Q: The target is the ATP-dependent Clp protease adapter protein ClpS from a Nitrospirota bacterium: MAAITLPDTSFETVGGFREDLAPLYNVVFHNDDATTMEFVVFILVSLYQHEIDSAVRLMYEVHSTGAAVVATLPLEVAELKKDQTHAAARSKRYPLTCTIEPA

The starting antibody Fv, with heavy (H:) and light (L:) chains each numbered sequentially, is: VH: EVQLVESGGGLVQPGGSLRLSCAASGFTFSDYDMSWVRQAPGKGPEWVANIDPDGDETHYVDSVKGRFTISRDNAKNSLYLQMNSLRAEDTAVYYCARVSKKSRVMEYWGQGTLVTVSS VL: DIQMTQSPSSLSASVGDRVTVTCRASEFIIVFVNWYQQKPGKAPKVLIYASAFLQSGVPSRFSGSGSGTDFTLTISSLQPEDFATYYCQQTQDATPTFGQGTKLEIK

Computed backbone of the complex, before any changes:
């Protein structure tokens, strides 16, 4: 209970007090013709901390459908992950590209 | 049509040398990793060596390191395997193979060339 | 090196049968196992890559599955042209290795 519901007061307010839920952004991986499937799984585990099973499912989704949302994060963190993803890929000369879009 | 044609196989004595060639056509040869794979009579395939598109990185199975050298000439669309200090256990059909960019599977293979190392 | 061990070594089956070939890795492999078919006198031909994806042009009766150490190739309804030897291969590391093969004979 009890804090239930109590609306009022209970407690949460949208927009005023609550630290505004920072707007969330999707980080989206895009398929390409040269990044290895192994590298995609590696990045999903090492940089995005996915469990191996979820990294494989996401890699399969990118390969099969062309794109996958791999994380949903506040903008500043999403931008950092995007930059880190691109840096890691380019160090191996892979064209792996990710983009950010509002969730 | 992707084609890979190996040549240069034959009979050679132990300690001898042989150079295999693979002529590639039907694709942009300089875009792909290429491998040599061998298959001894009655056995499964064994990967031997790989070379990246630019020729800058090479990898070898331990049993051939120091004896075999993989190389490529992208201007001639050709892959090579220089085999030195040959041993009886090197007897096999040697295939060249094109490696998929994404899946790393060996998706196209030539017909193979037979190397026999025997006294 | 990662060893790939196939079972059975050979197998006889009838046209229309469901056939399963297995491959066990000596250490953990995420999903990077490929399957090849080889007929006498020919080079190997790719069937399956990354454990589960069908190579272009391969009939849909072939399928693959597995992760970790145990991987499977299945033919859902065996056809006369499926008489061949089947090989698994890992490509997880820089030194790919093949299994020793499973010979499929059609009764």
């Amino acid at each position: 209970m009890a804090a239930i519901t109590l609306p009022d007061t209970s407690f949460e307010t949208v927009g005023g007090f609550r630290e505004d839920l920072a707007p969330l952004y999707n980080v989206v991986f895009h398929n390409d013709d040269a990044t290895t499937m192994e590298f995609v799984v590696f990045i999903l585990v090492s940089l995005y901390q996915h469990e191996i099973d979820s990294a494989v499912r996401l890699m399969y989704e990118v390969h099969s459908t062309g794109a996958a949302v791999v994380a949903t994060l506040p903008l500043e963190v999403a931008e950092l992950k995007k930059d880190q993803t691109h840096a890691a890929a380019r160090s191996k000369r892979y064209p792996l590209t990710c983009t950010i879009e509002p969730a | 049509e992707v084609q890979l044609v190996e040549s240069g196989g034959g009979l050679v004595q132990p300690g001898g040398s042989l150079r295999l060639s693979c002529a590639a056509s039907g694709f942009t040869f300089s875009d792909y990793d290429m491998s040599w794979v061998r298959q001894a009579p009655g056995k499964g395939p064994e990967w031997v060596a790989n070379i990246d598109p630019d020729g800058d990185e090479t990898h070898y199975v331990d049993s051939v390191k120091g004896r075999f050298t993989i190389s490529r000439d992208n201007a001639k669309n050709s892959l090579y395997l220089q085999m030195n200090s040959l041993r009886a256990e090197d007897t096999a059909v040697y295939y060249c193979a094109r490696v998929s960019k994404k899946s790393r599977v060996m998706e196209y293979w030539g017909q193979g060339t037979l190397v026999t190392v025997s006294s | 090196d990662i060893q790939m061990t196939q079972s059975p070594s050979s197998l006889s089956a009838s046209v229309g049968d469901r056939v399963t070939v297995t491959c066990r890795a000596s250490e953990f492999i995420i999903v990077f196992v490929n399957w090849y078919q080889q007929k006498p006198g020919k080079a190997p031909k790719v069937l399956i890559y990354a454990s589960a994806f069908l190579q272009s042009g391969v009939p849909s009766r072939f399928s693959g599955s597995g992760s970790g150490t145990d991987f499977t190739l299945t033919i859902s309804s065996l056809q006369p042209e499926d008489f061949a030897t089947y090989y698994c291969q890992q490509t997880q590391d820089a030194t790919p290795t093949f299994g020793q093969g499973t010979k499929l004979e059609i009764k």

A: Every structure here is computed rather than measured, so each effect on binding is a prediction.

Q: Suppose I introduce L:A50M. What happens to binding?

A: Predicted binding decreases, so the starting design remains the current lead. In CDR-L2, methionine keeps alanine's contact with target M37 and its backbone hydrogen bond to target Y60. However, L:F32 loses its hold on target M37 and M59, suggesting that the longer side chain crowds its neighbour.

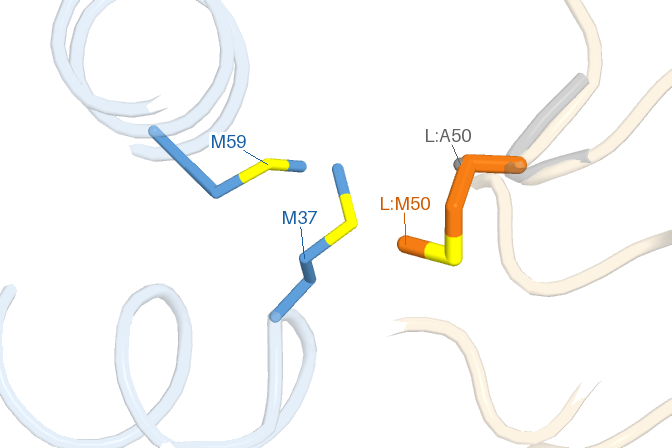
L:A50M is shown with target M37 and M59, the old side chain in gray, the new one in orange and target residues in blue. Dashes in these pictures mark polar contacts in a single prediction; the discussion ignores those that don't recur across predictions.

Q: Does L:A52Q + L:Q92H leave affinity intact?

A: Predicted affinity actually increases, and this mutant becomes the current lead. In CDR-L2, glutamine rests against target Y60, which alanine only grazed. In CDR-L3, histidine packs against and hydrogen bonds to target E38, where glutamine had no lasting contact. L:I30 loses its packing with target I52, but the new contacts plausibly outweigh that. Either mutation, or both, could be responsible.

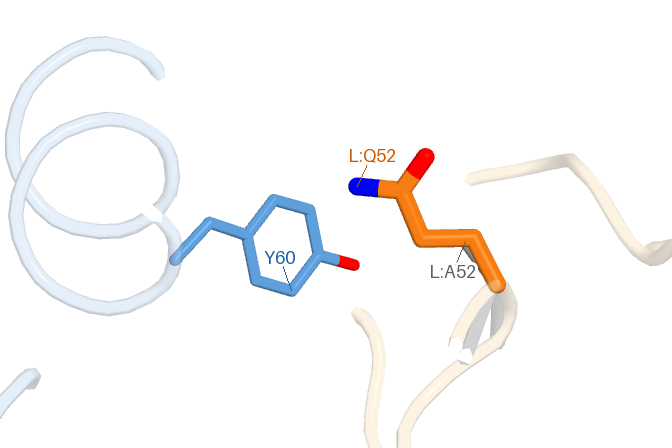
L:A52Q is shown beside target Y60.

Q: True or false: H:K101Y + L:S51D would cost some binding.

A: True, the predicted loss is large. The CDR-H3 tyrosine keeps lysine's contact with target A34 and adds packing and a backbone hydrogen bond at target D33. The CDR-L2 aspartate hydrogen bonds to target Y60, which serine hardly reached. Yet H:D54 loses its salt bridge to target R93, and H:K102 and H:R104 let go of target A34 and T36. The local gains seem to come at the expense of the overall fit.

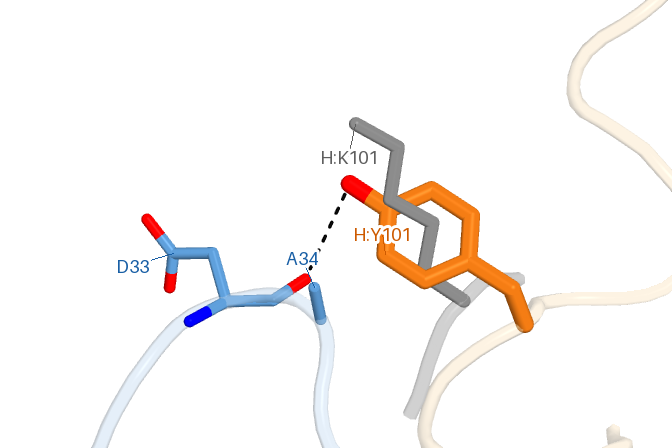
H:K101Y is shown with target D33 and A34.

Q: Verdict on H:K102I?

A: Predicted to be neutral, so the lead keeps lysine. Isoleucine gives up this CDR-H3 residue's hydrogen bonds to target N31, H63 and the D32 backbone. It retains packing on target D33 and A34 and the main-chain hydrogen bond with target M37, which may matter more than lysine's charged tip.

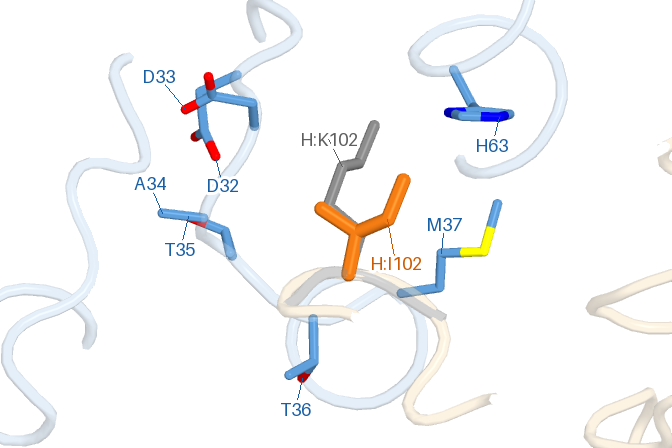
H:K102I is shown with target D32 through M37 and H63.

Q: Relative to the current lead, would L:F32I + L:T91S be expected to raise or lower binding?

A: Lower it, most likely. The CDR-L1 phenylalanine spans target M37, E38, V41 and M59, whereas isoleucine reaches neither methionine. Position L:91 in CDR-L3 only skims target E38 either way. The binder shifts, gaining other CDR-L1 contacts but losing heavy-chain contacts with target A34 and R93. A ring probably suits the methionines better, though the two mutations are not separated.

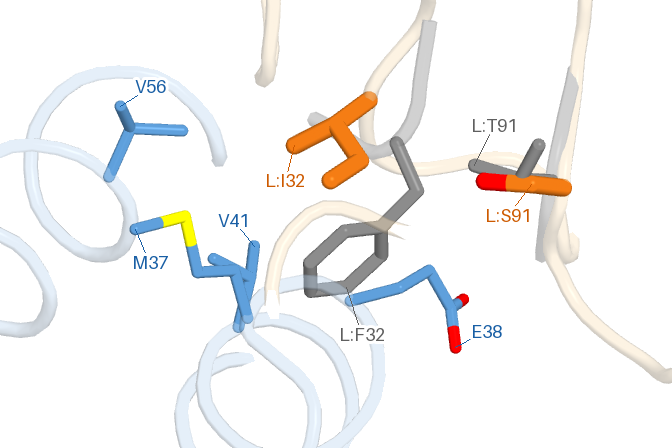
L:F32I + L:T91S is shown with target M37, E38, V41 and V56, the old binder laid onto the new pose.

Q: With H:K102Q + L:F28Y, is binding tightened or loosened?

A: Seemingly neither in the prediction, and the lead stands. Glutamine preserves lysine's hydrogen bonds except the one to target H63, and packs on target D33 but no longer A34. In CDR-L1, tyrosine only brushes target I52, where phenylalanine sat snugly. Both positions appear to have some latitude.

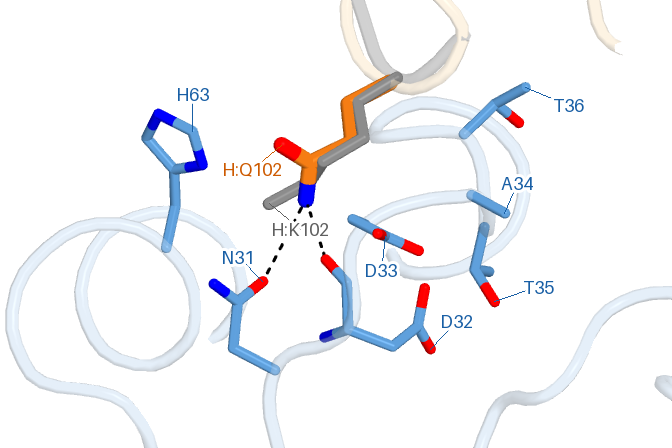
H:K102Q is shown with target N31 through T36 and H63.

Q: If I introduce H:S103L + H:R104I, what happens to binding?

A: Modelled binding decreases sharply. Leucine settles against target M37, which serine scarcely met, but isoleucine loses arginine's contact with target T36. The salt bridge to target R93 also goes, as do the contacts of H:K102 with target A34 and L:Y49 with target M37. Two hydrophobic replacements may disturb how this polar stretch of CDR-H3 sits.

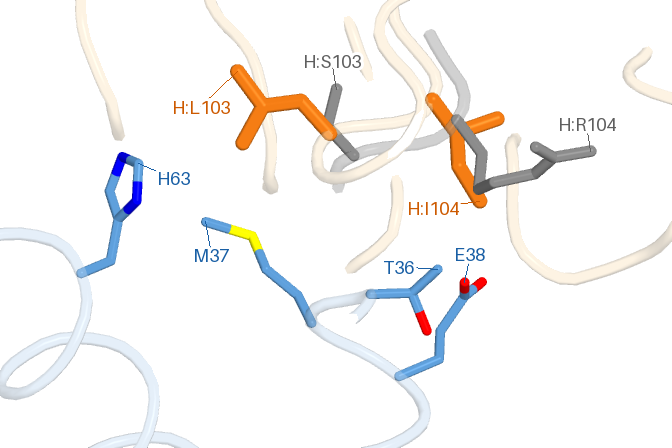
H:S103L + H:R104I is shown with target T36, M37, E38 and H63.

Q: Does H:K101Y alone leave affinity intact?

A: No, predicted affinity drops steeply, so this mutation could account for the earlier loss alongside L:S51D. Tyrosine lies against target A34 just as lysine does, while H:R104 comes off target T36. The ring may fit poorly beside this target loop, or lysine's charge may suit nearby target D32 and D33. The contacts alone don't explain so large a drop.

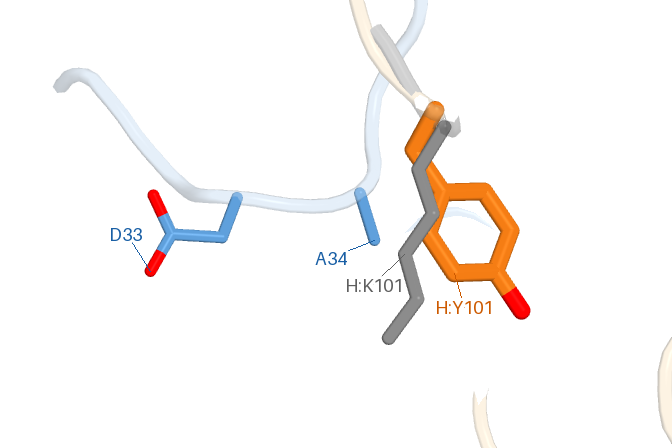
H:K101Y is shown beside target D33 and A34.

Q: True or false: L:I30T would cost some binding.

A: True, binding is predicted to fall. This CDR-L1 isoleucine only grazes target V41, I52 and V56, and threonine grazes the last two. Elsewhere, H:K102 gains contact with target D32, but L:H92 loses its hydrogen bond to target E38. Isoleucine may help position its neighbours beside this hydrophobic patch.

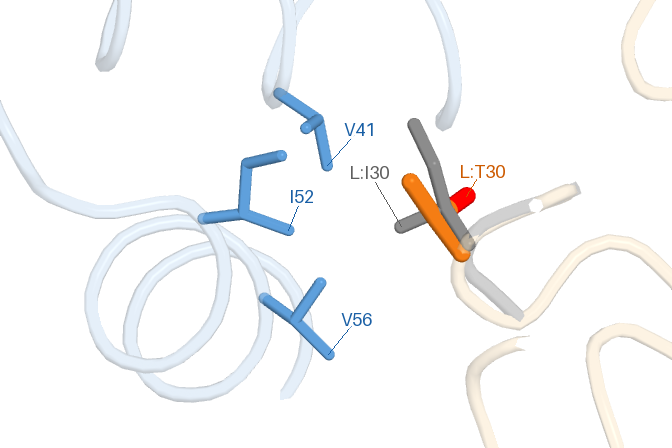
L:I30T is shown with target V41, I52 and V56.

Q: Verdict on L:F28L + L:F32Y?

A: Strongly detrimental, by prediction. In the lead, L:F28 covers target I52 and L:F32 covers target M37, E38, V41 and M59. The mutant has no reliable modelled placement, so its contacts are unknown. A hydroxyl could be awkward in the largely nonpolar site around L:32, but that is conjecture.

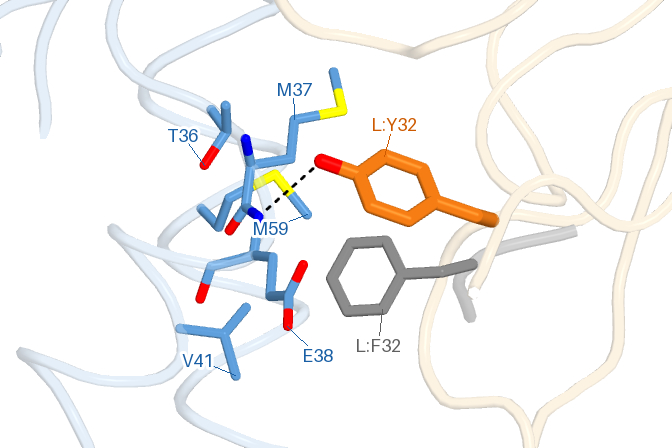
L:F32Y is shown with target T36, M37, E38, V41 and M59.

Q: Against the current lead, should L:F28Q + L:Y49I raise or lower binding?

A: It is expected to lower it. The framework residue L:Y49 lies against target M37 and H63 and hydrogen bonds to that histidine. Isoleucine, shorter and lacking a hydroxyl, hardly reaches either, and L:A50 also leaves target M37. Glutamine at L:28 gives up target I52, so both mutations may contribute.

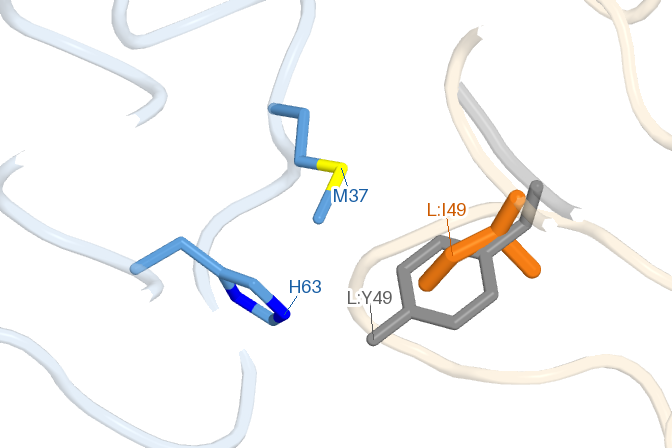
L:Y49I is shown with target M37 and H63.

Q: With L:S51G, is binding tightened or loosened?

A: Neither, going by the prediction, so serine stays. Both residues make only glancing contact with target Y60. H:R104 loses its packing on target T36 here too, which suggests that this loss alone doesn't explain the steep drops in other mutants.

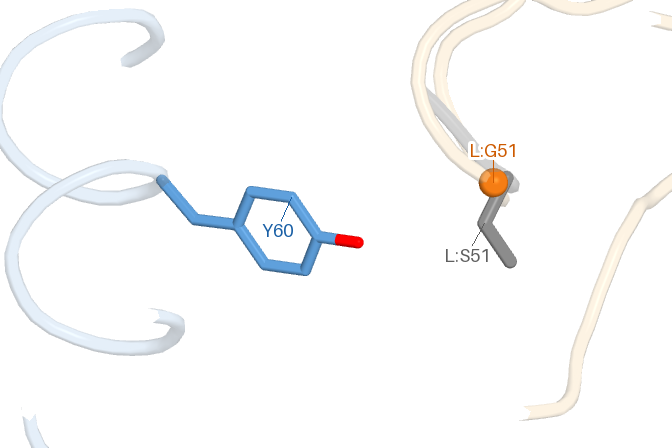
L:S51G is shown beside target Y60.

Q: Suppose I introduce L:F32Y + L:S51Q. What happens to binding?

A: Computed binding decreases greatly. Tyrosine hydrogen bonds to the backbone of target M37 and E38 but loses phenylalanine's packing on target V41 and M59. Glutamine, like serine, hardly meets target Y60. Although L:V31 picks up the two target methionines, contacts with target R93, T36 and I52 disappear. The hydroxyl may pull the ring out of its hydrophobic seat: both mutants carrying L:F32Y fare badly, though neither isolates it.

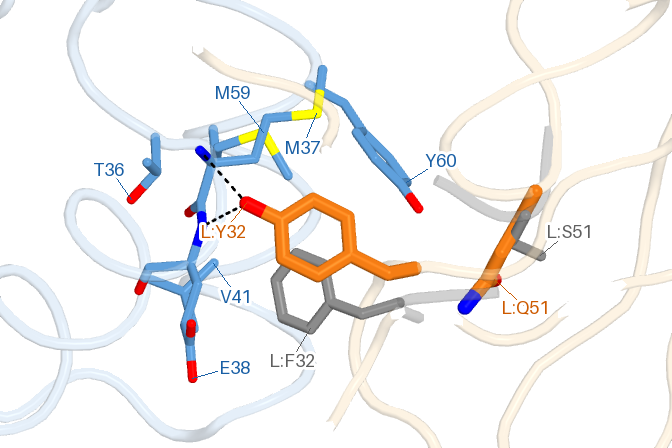
L:F32Y + L:S51Q is shown with target T36, M37, E38, V41, M59 and Y60.

Q: Does L:Y49G leave affinity intact?

A: No, predicted affinity drops. Glycine supplies neither the packing on target M37 and H63 nor the hydrogen bond to H63, and L:A50 also loses target M37. A new hydrogen bond from L:Q52 to target Y60 apparently cannot compensate. This single mutation indicates that the framework tyrosine matters in itself.

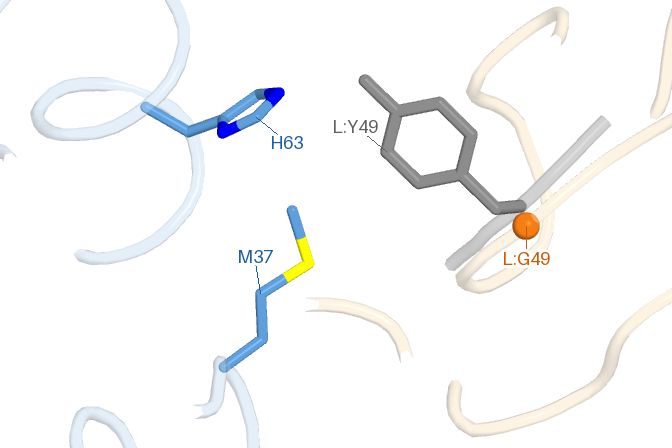
L:Y49G is shown with target M37 and H63.

Q: True or false: L:F28V + L:Y49R would cost some binding.

A: True, and the expected cost is large. Valine loses target I52, while arginine only skims target M37 and H63, apparently a poor substitute for the aromatic ring. New polar contacts form elsewhere, including a salt bridge from H:D52 to target R93, but CDR-H3 loses contacts with target A34, T36 and H63.

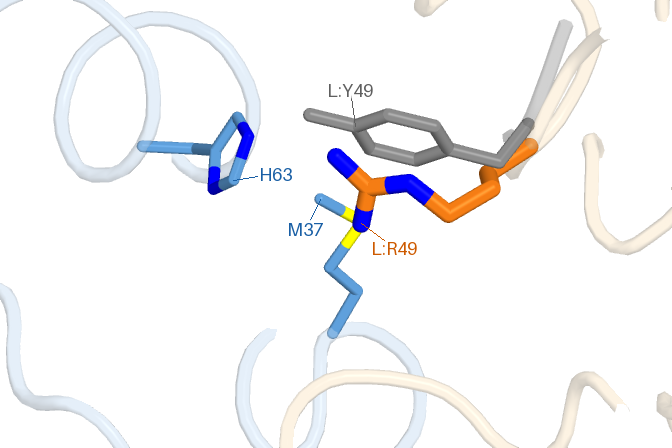
L:Y49R is shown with target M37 and H63.

Q: Verdict on H:K102Y + H:S103R?

A: Predicted to be highly detrimental. In the lead, H:K102 nestles along the target loop from N31 to A34, and H:S103 just brushes target M37. The mutant cannot be placed with confidence, so no new contacts explain the result. Two bulky residues may simply overfill this space.

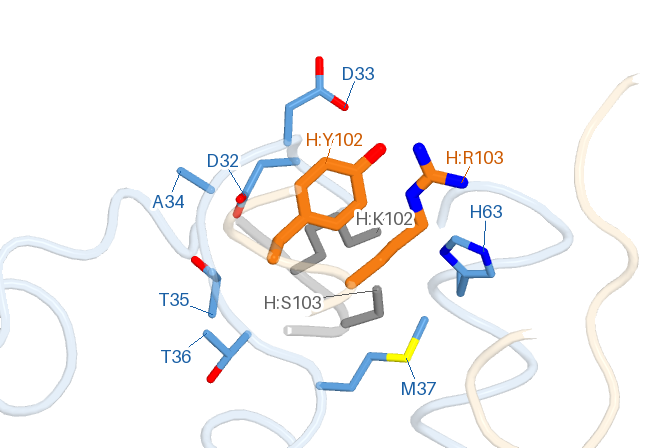
H:K102Y + H:S103R is shown with target D32 through M37 and H63.

Q: Relative to the current lead, would L:F53L be expected to raise or lower binding?

A: Raise it, most likely, and it joins L:A52Q + L:Q92H in the current lead. The CDR-L2 leucine meets target M37, Y60 and H63, exactly the residues phenylalanine did. L:V31 loses packing on target Y60 and L:A50 on target M37, so the contacts don't explain the gain. Perhaps a smaller, more flexible hydrophobic group fits with less strain.

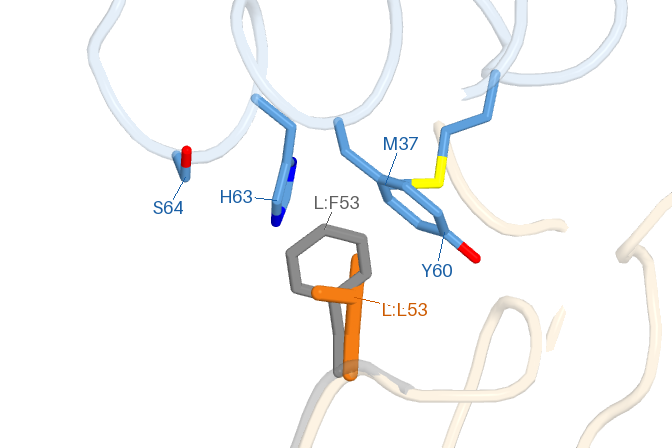
L:F53L is shown with target M37, Y60, H63 and S64.

Q: With L:I30V + L:A50K, is binding tightened or loosened?

A: Loosened, by the look of the prediction. Lysine keeps the backbone hydrogen bond to target Y60, reaches target M37 and forms a salt bridge with target E38. Valine, like isoleucine, stays at the fringe. L:T91 gains a hydrogen bond to target E38 while L:H92 loses its own, and H:K102 loses contacts with target D32 and A34. As with L:A50M, a long side chain may disrupt its neighbours, though L:I30V could contribute, since L:I30T broke the same L:H92 bond.

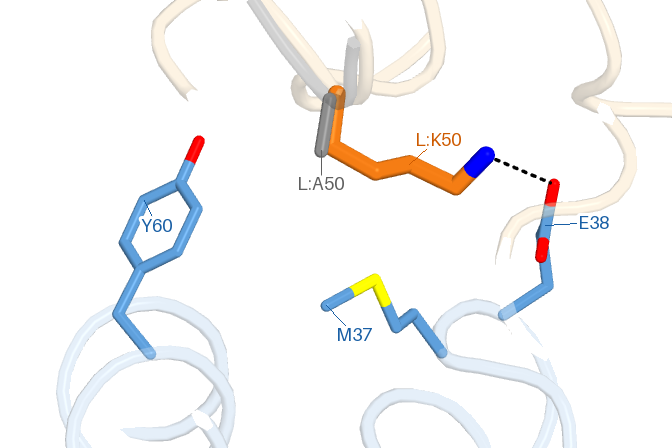
L:A50K is shown with target M37, E38 and Y60.

Q: Which design is best overall?

A: The one carrying L:A52Q + L:F53L + L:Q92H, predicted to bind far better than the start: VH: EVQLVESGGGLVQPGGSLRLSCAASGFTFSDYDMSWVRQAPGKGPEWVANIDPDGDETHYVDSVKGRFTISRDNAKNSLYLQMNSLRAEDTAVYYCARVSKKSRVMEYWGQGTLVTVSS VL: DIQMTQSPSSLSASVGDRVTVTCRASEFIIVFVNWYQQKPGKAPKVLIYASQLLQSGVPSRFSGSGSGTDFTLTISSLQPEDFATYYCQQTHDATPTFGQGTKLEIK

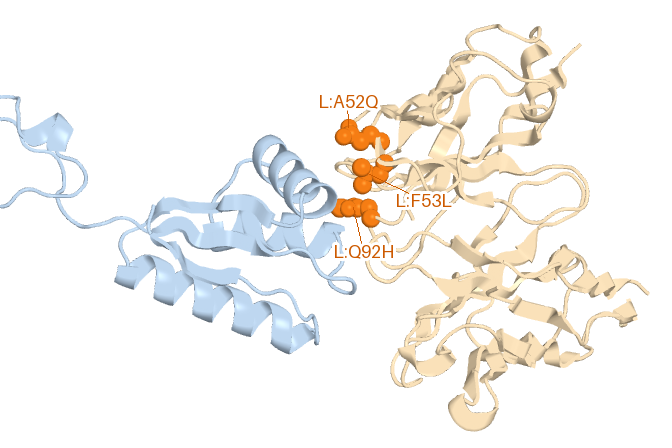
The final complex is shown with the target in pale blue, the binder in pale orange and the side chains that differ from the start as orange spheres.

Q: What does this target want from a binder?

A: The predictions favor a close, largely hydrophobic fit over the target's helices: phenylalanine at L:32 on target M37, E38 and V41, tyrosine at L:49 on target M37 and H63, and leucine at L:53 on target M37, Y60 and H63. Around these, they favor a small alanine at L:50, isoleucine at L:30, probably an aromatic residue at L:28, and the pair of L:Q52 and L:H92 meeting target Y60 and E38.

Along the target's loops, they favor keeping H:K101, the H:S103 and H:R104 pair, and the salt bridge from H:D54 to target R93. Position H:102 accepts lysine, isoleucine or glutamine, each preserving the main-chain bond to target M37, and L:51 tolerates glycine.

They disfavor tyrosine at H:101, long side chains at L:50 and removing the ring at L:49. On the evidence of paired mutations only, they also disfavor replacing L:F32 or enlarging H:S103. An added hydrogen bond or salt bridge is no assurance of better predicted binding when neighbouring contacts are displaced.